Fitting a helical minibinder to holo-[acyl-carrier-protein] synthase

The chemical problem at this site is how to cover a β-sheet whose exposed side chains are of mixed character. Greasy isoleucines, leucines and valine lie among serines and tyrosines, with a charged loop at one end. A binder has to bury the nonpolar surface without stranding polar groups that would otherwise bond to water.

The target is bacterial holo-[acyl-carrier-protein] synthase: MPLGIGIDIIEISRISQAVKKYGQSFLQRVFTDQEIAYCRTAKAFRYPELAVRFAAKEAYAKAVGTGINGRLGWKDIEVTNNRQGQPFLVIKKKLRRHVLLSLSHSREYAVASVYVTK

The starting binder has 91 residues: SMIEEIIEIFELLFKAAFDIFRKVRAKIESEGSEKSKKKIKSLIEVLAKLVKKATKAIIQLLKSSGGEKSKEYRNAIKAAAPLAVDKLKKH

Computed backbone of the complex, before any changes:
């Protein structure tokens, strides 16, 4: 695994608008079932949490230099949380100990950084 | 060495965050809406939080590596992170 860094930023409204316009078509194309369930509320979604997960997938693809393509799809890159609520990346169903994930959001923006060490 | 690689990634983090800040701020300013100041404040807030969280993650990785030299690098990075955040706020 080559050493790399990726950072991505997205306006939260772009995610909320995509969900409102395309619904499950957009959600199921980009997010795993676990990610969708984590972000779902009774009436809608926690859009900042969807947005950081989107940014995390983009940041990972940048860090490894491949982009999202036929060999590394959107759903191959999954954000999960441990018991303490700390986010981690699972890549193709495997936890990668050399991948560090950081997430943040504000009212307008979601950002993610991914470091791939050694 | 692994410690040197981690320090390089920390420096790349700051560069990447600053590059994102400049690009997005320029877009906000070119739009010229009355919400521009609020959006720039939101942008600074989110990037500052990200840098702080990423710095904590790097420090934890260095802590798991152990040793006296690792402790020196952890302290240096901990001191440097607030300065990087302050640079974002000054723009």
């Amino acid at each position: 695994m080559p050493l790399g860094i990726g950072i991505d930023i997205i306006e939260i409204s772009r995610i909320s608008q995509a969900v409102k316009k395309y619904g499950q078509s957009f959600l199921q194309r980009v997010f795993t079932d676990q990610e969708i369930a984590y972000c779902r509320t009774a009436k809608a979604f926690r859009y900042p949490e969807l947005a950081v997960r989107f940014a995390a997938k983009e940041a990972y693809a940048k860090a490894v230099g491949t982009g999202i393509n036929g060999r590394l799809g959107w759903k191959d890159i999954e954000v999960t949380n441990n018991r303490q609520g700390q986010p981690f990346l699972v890549i193709k169903k495997k936890l990668r100990r050399h991948v560090l994930l950081s997430l943040s959001h504000s009212r307008e923006y979601a950002v993610a950084s991914v470091y791939v060490t050694k | 060495s692994m410690i040197e690689e981690i320090i390089e990634i920390f420096e790349l983090l700051f560069k990447a965050a600053f590059d994102i800040f400049r690009k997005v701020r320029a877009k906000i300013e070119s739009e010229g809406s009355e919400k521009s100041k609020k959006k720039i404040k939101s942008l600074i807030e989110v990037l500052a939080k990200l840098v702080k969280k990423a710095t904590k993650a790097i420090i934890q990785l260095l802590k798991s590596s152990g040793g006296e030299k690792s402790k020196e690098y952890r302290n240096a990075i901990k001191a440097a992170a607030p300065l990087a955040v302050d640079k974002l706020k000054k723009h």

Every structure and binding effect described here is a computational prediction, not a measurement.

The binder's first helix lies along target Leu3, Ile5, Ile7 and Ile9, while its second follows the target from Leu100 to the loop around Ser106. All replacements are in the binder. Each mutant is compared with the parent sequence, meaning the best design so far.

1. E8R reverses a charge on helix 1, where binder Glu8 has no lasting contact with the target. True or false: E8R strengthens predicted binding? Result: False; binding is essentially unchanged. Arg8 does not engage the target either, so its charge probably has little to act on. The parent sequence stays.

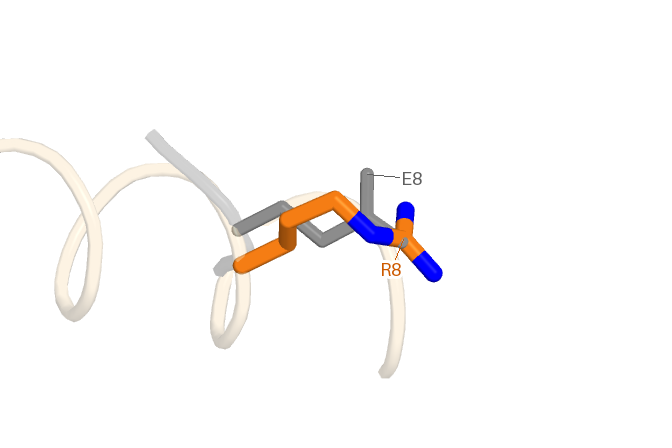
E8R, with no target residue near enough to draw; in the close-ups the old side chain is gray, the new one orange and target residues blue. Only one of the repeated predictions is pictured each time, with dashes for its possible hydrogen bonds; the description keeps to bonds found in a majority of the models.

2. A17M lengthens binder Ala17, a helix 1 residue that only grazes target Ile7. How would you rate A17M as a modification to predicted binding? Result: Beneficial, most likely. Met17 still only grazes Ile7, and binder Leu50 loses touch with target Leu103, so the contacts do not explain the gain. A larger nonpolar side chain may fill space beside the interface. A17M is carried forward.

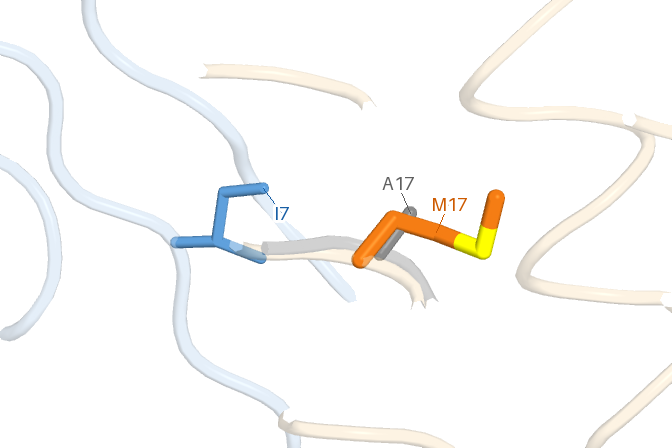
A17M beside target Ile7.

3. L50H puts a polar ring on helix 2, where binder Leu50 rests against target Ser102, Val111 and Ser113. Plainly, does L50H help or harm predicted binding? Result: It helps. His50 keeps those neighbours, adds Leu103, Ser104 and Ala112, and hydrogen bonds to Ser104 and Ser113. Elsewhere, binder Met17 settles against target Ile7 as Ala16 leaves it, and binder Val46 loses a backbone hydrogen bond to Ser104. Broader coverage of the sheet probably explains the gain, perhaps aided by the ring's ability to pair with serine hydroxyls. L50H joins the parent sequence.

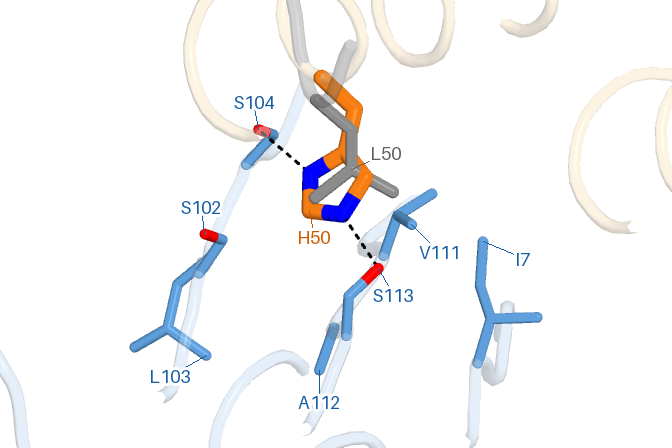
L50H among target Ser102, Leu103, Ser104, Val111, Ala112 and Ser113.

4. M17I, A57L and I58F come together. Binder Met17 lies against target Ile7. On helix 2, Ala57 just brushes target Ser102 and Tyr115, and Ile58 makes no regular contact. Would this mutant be expected to hold the target more firmly? Result: Yes, more firmly. Leu57 and Phe58 both meet Tyr115, while Ile17 has only a light touch on Ile7. Burying more of the tyrosine ring is a plausible reason, though no single replacement can be credited. All three are kept.

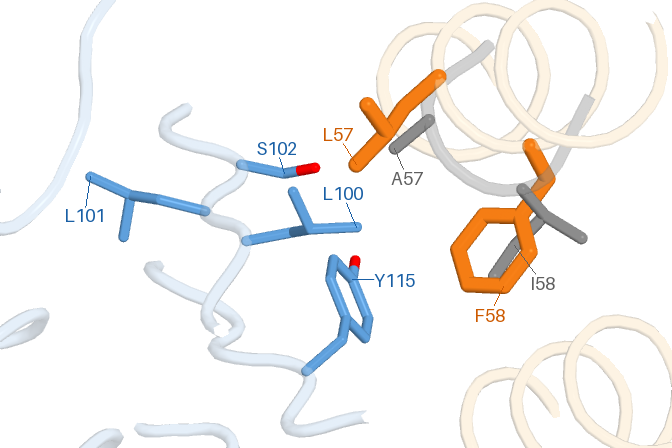
A57L and I58F near target Leu100, Leu101, Ser102 and Tyr115.

5. I9M, H50I and L57A alter both interface helices. Binder Ile9 touches target Leu3 and Tyr115, His50 spans the sheet and bonds to Ser104 and Ser113, and Leu57 leans on Tyr115. Is the binder predicted to improve? Result: It appears not; little changes. Met9 trades Leu3 for Ile5, and Ala57 hardly reaches the target. Ile50 gives up the hydrogen bonds and the Ala112 and Ser113 contacts, but still covers Ser102, Leu103, Ser104 and Val111. Binder Ile17 and Leu61 gain contacts with target Ile7 and Thr117, respectively. Gains may offset losses, but the tie warns against calling the histidine's hydrogen bonds indispensable. The parent sequence stands.

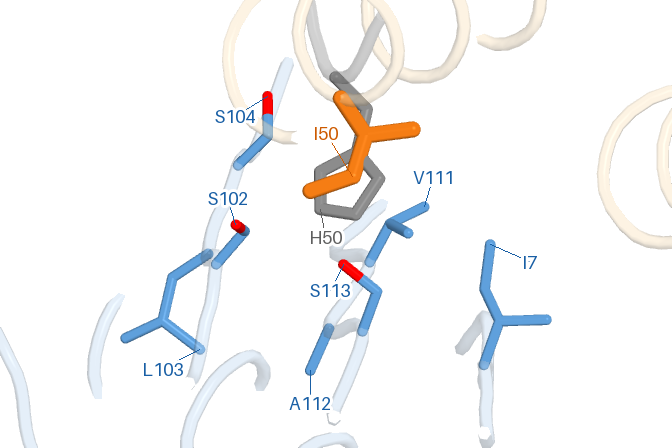
H50I over target Ser102, Leu103, Ser104, Val111, Ala112 and Ser113.

6. S30A removes a hydroxyl from binder Ser30, a helix 1 residue clear of the target. True or false: S30A strengthens modelled binding? Result: False; it stays much the same. Alanine generally favors a helix, but Ala30 adds nothing to the interface. The replacement is dropped.

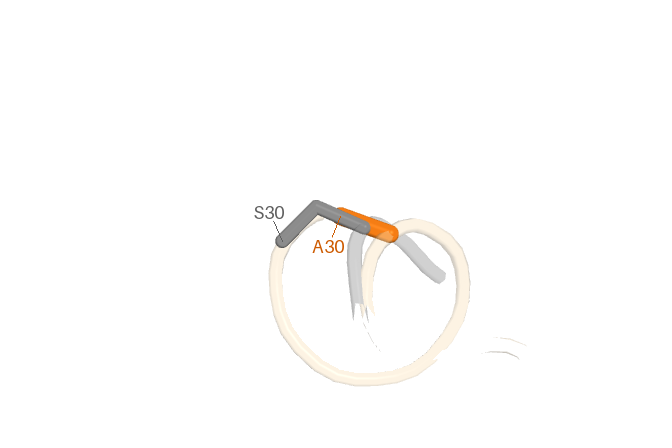
S30A, with no target residue close enough to show.

7. K53A shortens binder Lys53 on helix 2, which lies against target Leu103 and hydrogen bonds to its backbone. How does K53A rate for predicted binding? Result: Neutral, most likely. Ala53 loses the bond and merely skims Ser102 and Ser104. A flexible lysine pays in lost motion and displaced water to form such a bond, so its net value may be small. Lys53 stays.

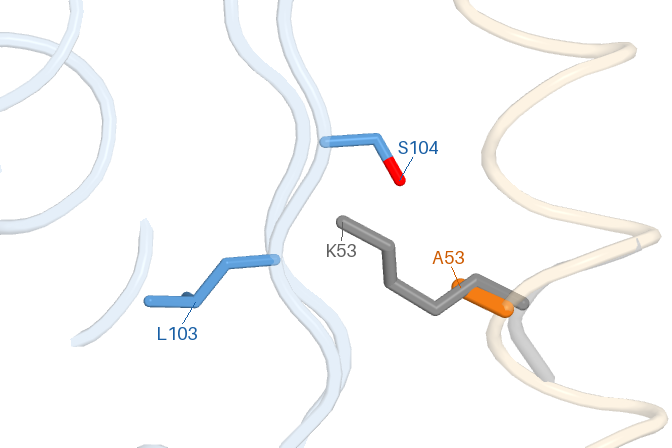
K53A beside target Leu103 and Ser104.

8. L12F places an aromatic ring on helix 1, where binder Leu12 meets target Ile5. Does L12F help or harm computed binding? Result: Neither, really. Phe12 meets the same isoleucine, which binder Ile9 now touches too. Leucine seems already to cover this spot adequately, and it is retained.

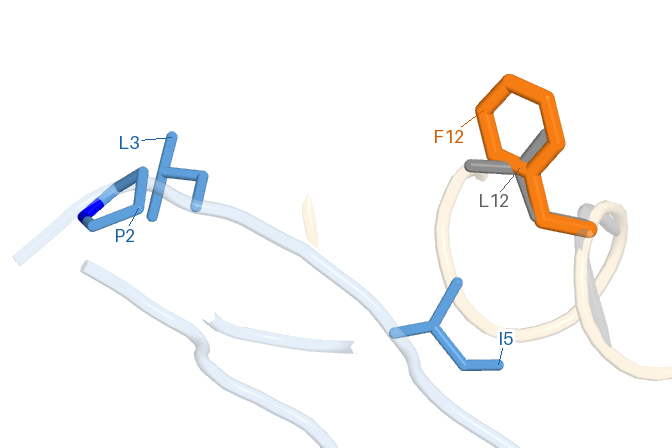
L12F near target Pro2, Leu3 and Ile5.

9. I9K and A76K introduce two lysines. Binder Ile9 sits against target Leu3 and Tyr115, while Ala76 on helix 3 is away from the interface. Would the binder be expected to grip more firmly? Result: Yes, more firmly. Lys9 keeps the Tyr115 contact and hydrogen bonds to the backbone of Leu3, whereas Lys76 finds no target partner. Nearby, binder Leu13 shifts from Tyr115 to Ile7, Leu57 shifts from Tyr115 to Leu100, and Leu61 picks up Tyr115. Lysine may suit position 9 because its hydrocarbon stem can lie on the ring while its amine reaches a backbone carbonyl. Still, neither replacement is tested alone, and both are carried forward.

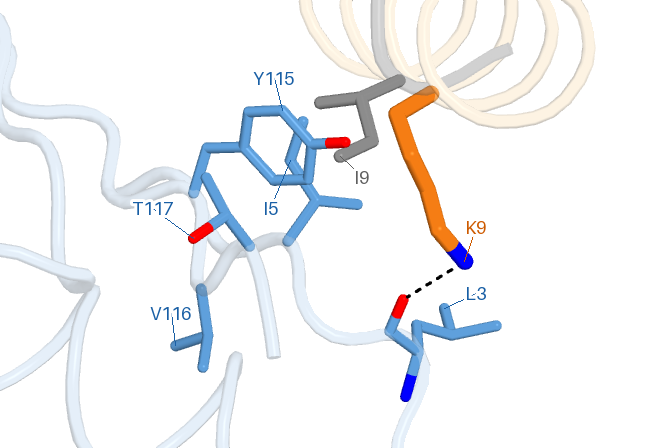
I9K with target Leu3, Ile5, Tyr115, Val116 and Thr117.

10. K53I puts a branched nonpolar side chain in place of binder Lys53, which bonds to the backbone of target Leu103. Is predicted binding improved by K53I? Result: It appears not; it holds level. Ile53 exchanges that bond for contact with Ser102, and binder Leu61 reaches target Thr117. Together with K53A, this suggests a tolerant position. The parent sequence keeps its lysine.

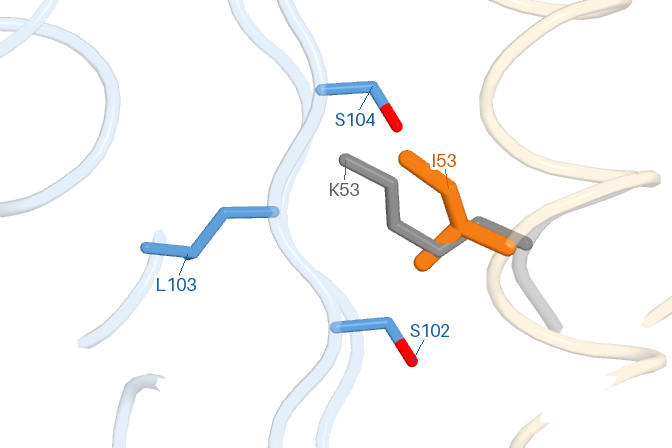
K53I alongside target Ser102, Leu103 and Ser104.

11. I44T and K69N change binder Ile44 on helix 2 and Lys69 on helix 3, neither of which engages the target. True or false: the pair strengthens predicted binding? Result: False; it is essentially unchanged. Thr44 and Asn69 also stay out of the interface, which probably explains the tie. Neither is kept.

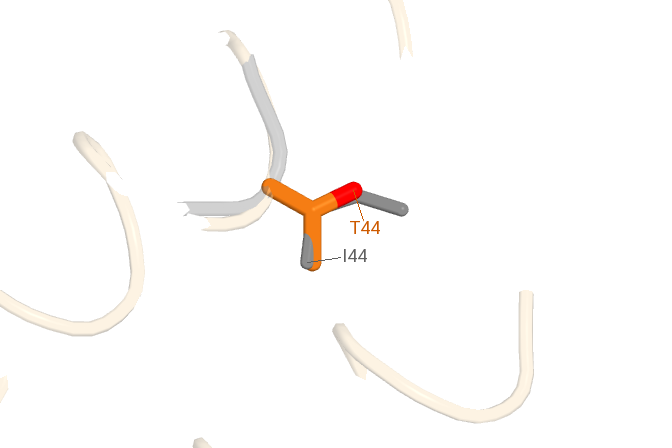
I44T, with no target residue within drawing range.

12. M2E, A48V and A54T are combined. Binder Met2 on helix 1 and Ala48 on helix 2 have no target partners, while Ala54 on helix 2 lightly touches target Ser102. How would you rate their computed effect on binding? Result: Neutral, most likely. Glu2 and Val48 remain uninvolved, and binder Leu61 gains target Thr117. Thr54 only skims Ser102 and Ser113, its hydroxyl forming no hydrogen bond to either. The parent sequence is unchanged.

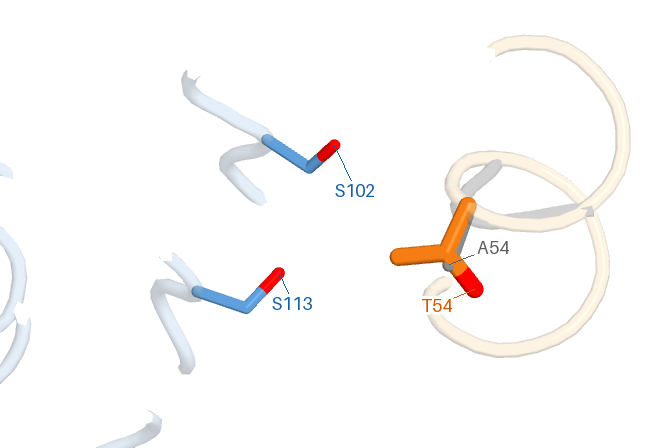
A54T near target Ser102 and Ser113.

13. V24I, K38E and A54T include a charge reversal. Binder Val24 on helix 1 rests on target Tyr109, and Ala54 brushes Ser102. Binder Lys38 on helix 2 forms a salt bridge with target Glu108 but also lies against the like-charged Arg107. Do these replacements help or harm predicted binding? Result: Neither, really. Ile24 adds contact with target Ile9, and Thr54 again skims the serines. Glu38 loses the salt bridge and sits near the like-charged Glu108. Better nonpolar contact might offset poorer charge pairing, or both effects might be small. None is adopted.

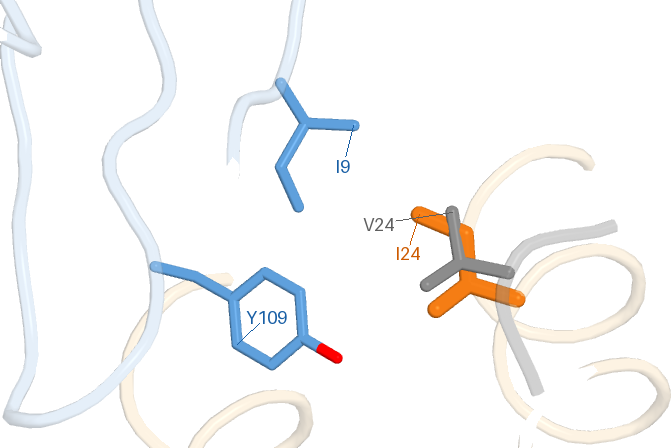
V24I with target Ile9 and Tyr109.

14. K71E reverses the charge of binder Lys71, a helix 3 residue that does not reach the target. Would the modelled binder hold on more firmly? Result: No, about as firmly as before. Glu71 is equally detached, presumably too remote for its charge to matter. Lys71 remains.

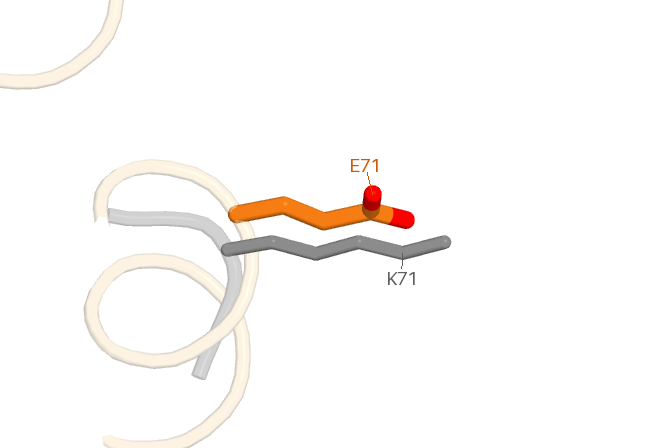
K71E, with no target residue nearby to draw.

15. R22N, A54T and R74M remove two positive charges and add a hydroxyl. Binder Arg22 on helix 1 and Arg74 on helix 3 lie outside the interface, and Ala54 grazes target Ser102. Is the binder predicted to be better for it? Result: It appears not; binding is much the same. Asn22 and Met74 find no partners, and Thr54 seems to meet Ser102 and Ser113 too lightly to count. The parent sequence carries on.

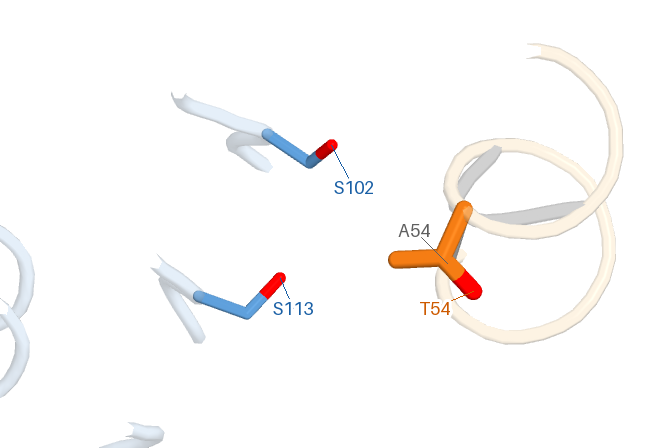
A54T facing target Ser102 and Ser113.

16. K38E and A54T now come without V24I. Binder Lys38 pairs with target Glu108 beside Arg107, and Ala54 is just within reach of Ser102. True or false: this mutant strengthens predicted binding? Result: False; binding is essentially unchanged. Glu38 only brushes Arg107, forming no salt bridge, and Thr54 behaves as before. Since the tie persists without Ile24, that residue was probably not hiding a substantial penalty in mutant 13. Both replacements are set aside.

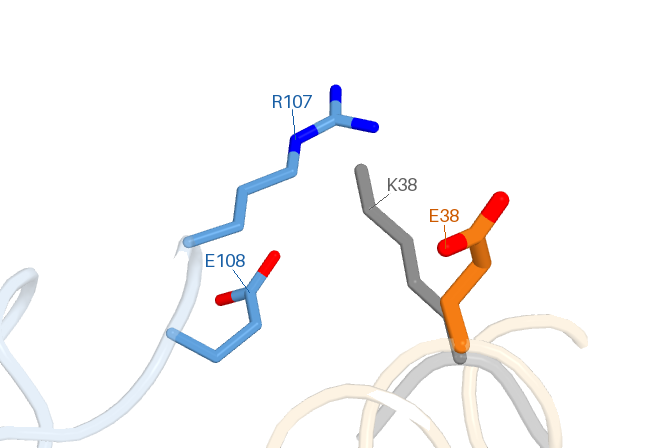
K38E beside target Arg107 and Glu108.

17. K38R keeps the positive charge of binder Lys38, which contacts target Arg107 and bridges to Glu108. How does K38R rate for expected binding? Result: Neutral, most likely. Arg38 reproduces both the salt bridge and the closeness to Arg107. With opposite charges side by side on this loop, neither sign may offer much net advantage. Lys38 is retained.

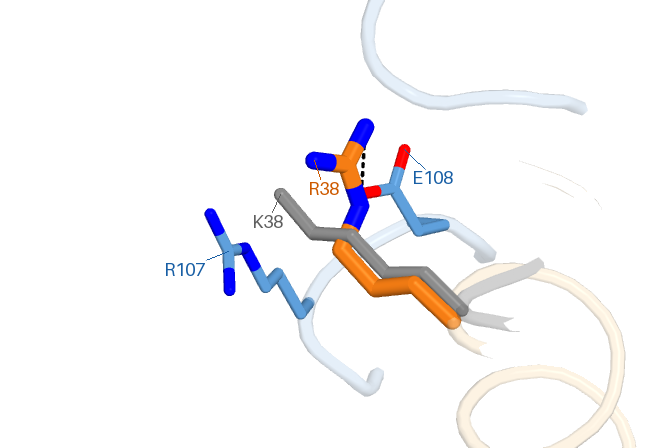
K38R next to target Arg107 and Glu108.

18. H91N replaces binder His91, in the loop ending the chain, where it has no stable target contact. Does H91N help or harm predicted binding? Result: Neither, really. Asn91 likewise stays off the target, so there is little reason for a difference. The parent sequence stands.

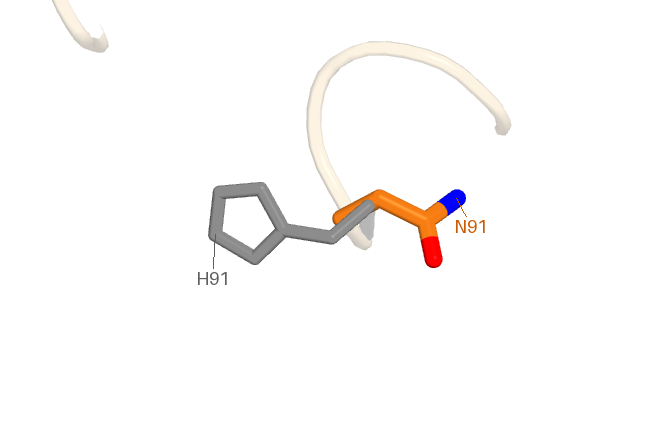
H91N, with no target residue close enough to appear.

The best design overall is mutant 9, which differs from the start by I9K, A17I, L50H, A57L, I58F and A76K. It is predicted to bind far better than the starting binder, and its interface is modelled with confidence.

Its sequence is: SMIEEIIEKFELLFKAIFDIFRKVRAKIESEGSEKSKKKIKSLIEVLAKHVKKATKLFIQLLKSSGGEKSKEYRNKIKAAAPLAVDKLKKH

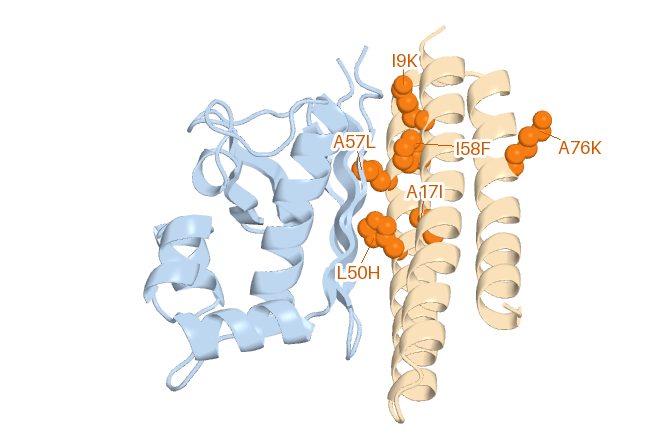
The whole final complex, with the target pale blue, the binder pale orange and side chains that differ from the start as orange spheres.

What does this target want from a binder? The predictions favor nonpolar cover for its nonpolar patches. On helix 1, binder Leu12, Leu13 and Ile20 cover the row of target Ile5, Ile7 and Ile9, and position 17 does better with methionine than alanine, with isoleucine in the best design. Binder Val24, Leu43 and Val46 gather around target Tyr109. At the other end, bulky Leu57, Phe58 and Leu61 cover target Leu100 and Tyr115, although the individual worth of each is unresolved.

Over the target's serines, the predictions favor broad coverage from binder position 50. Histidine does better than leucine and bonds to Ser104 and Ser113, though isoleucine ties with it when accompanied by other replacements. Around the rim, the favored design offers hydrogen bonds to the target's backbone: Lys9 to Leu3, Ser42 to the Ser106–Glu108 loop, Lys49 to His105, and the replaceable Lys53 to Leu103. Binder Lys39 adds a salt bridge to target Glu11. Of these, positions 39, 42 and 49 are never varied.

No mutant here is predicted to be clearly worse than its parent, so what to avoid is mainly unproductive change. The predictions give no reward for an aromatic ring at binder position 12, threonine at 54, or the alternatives tried at 38 and 53, nor for any mutant altered only at positions away from the target.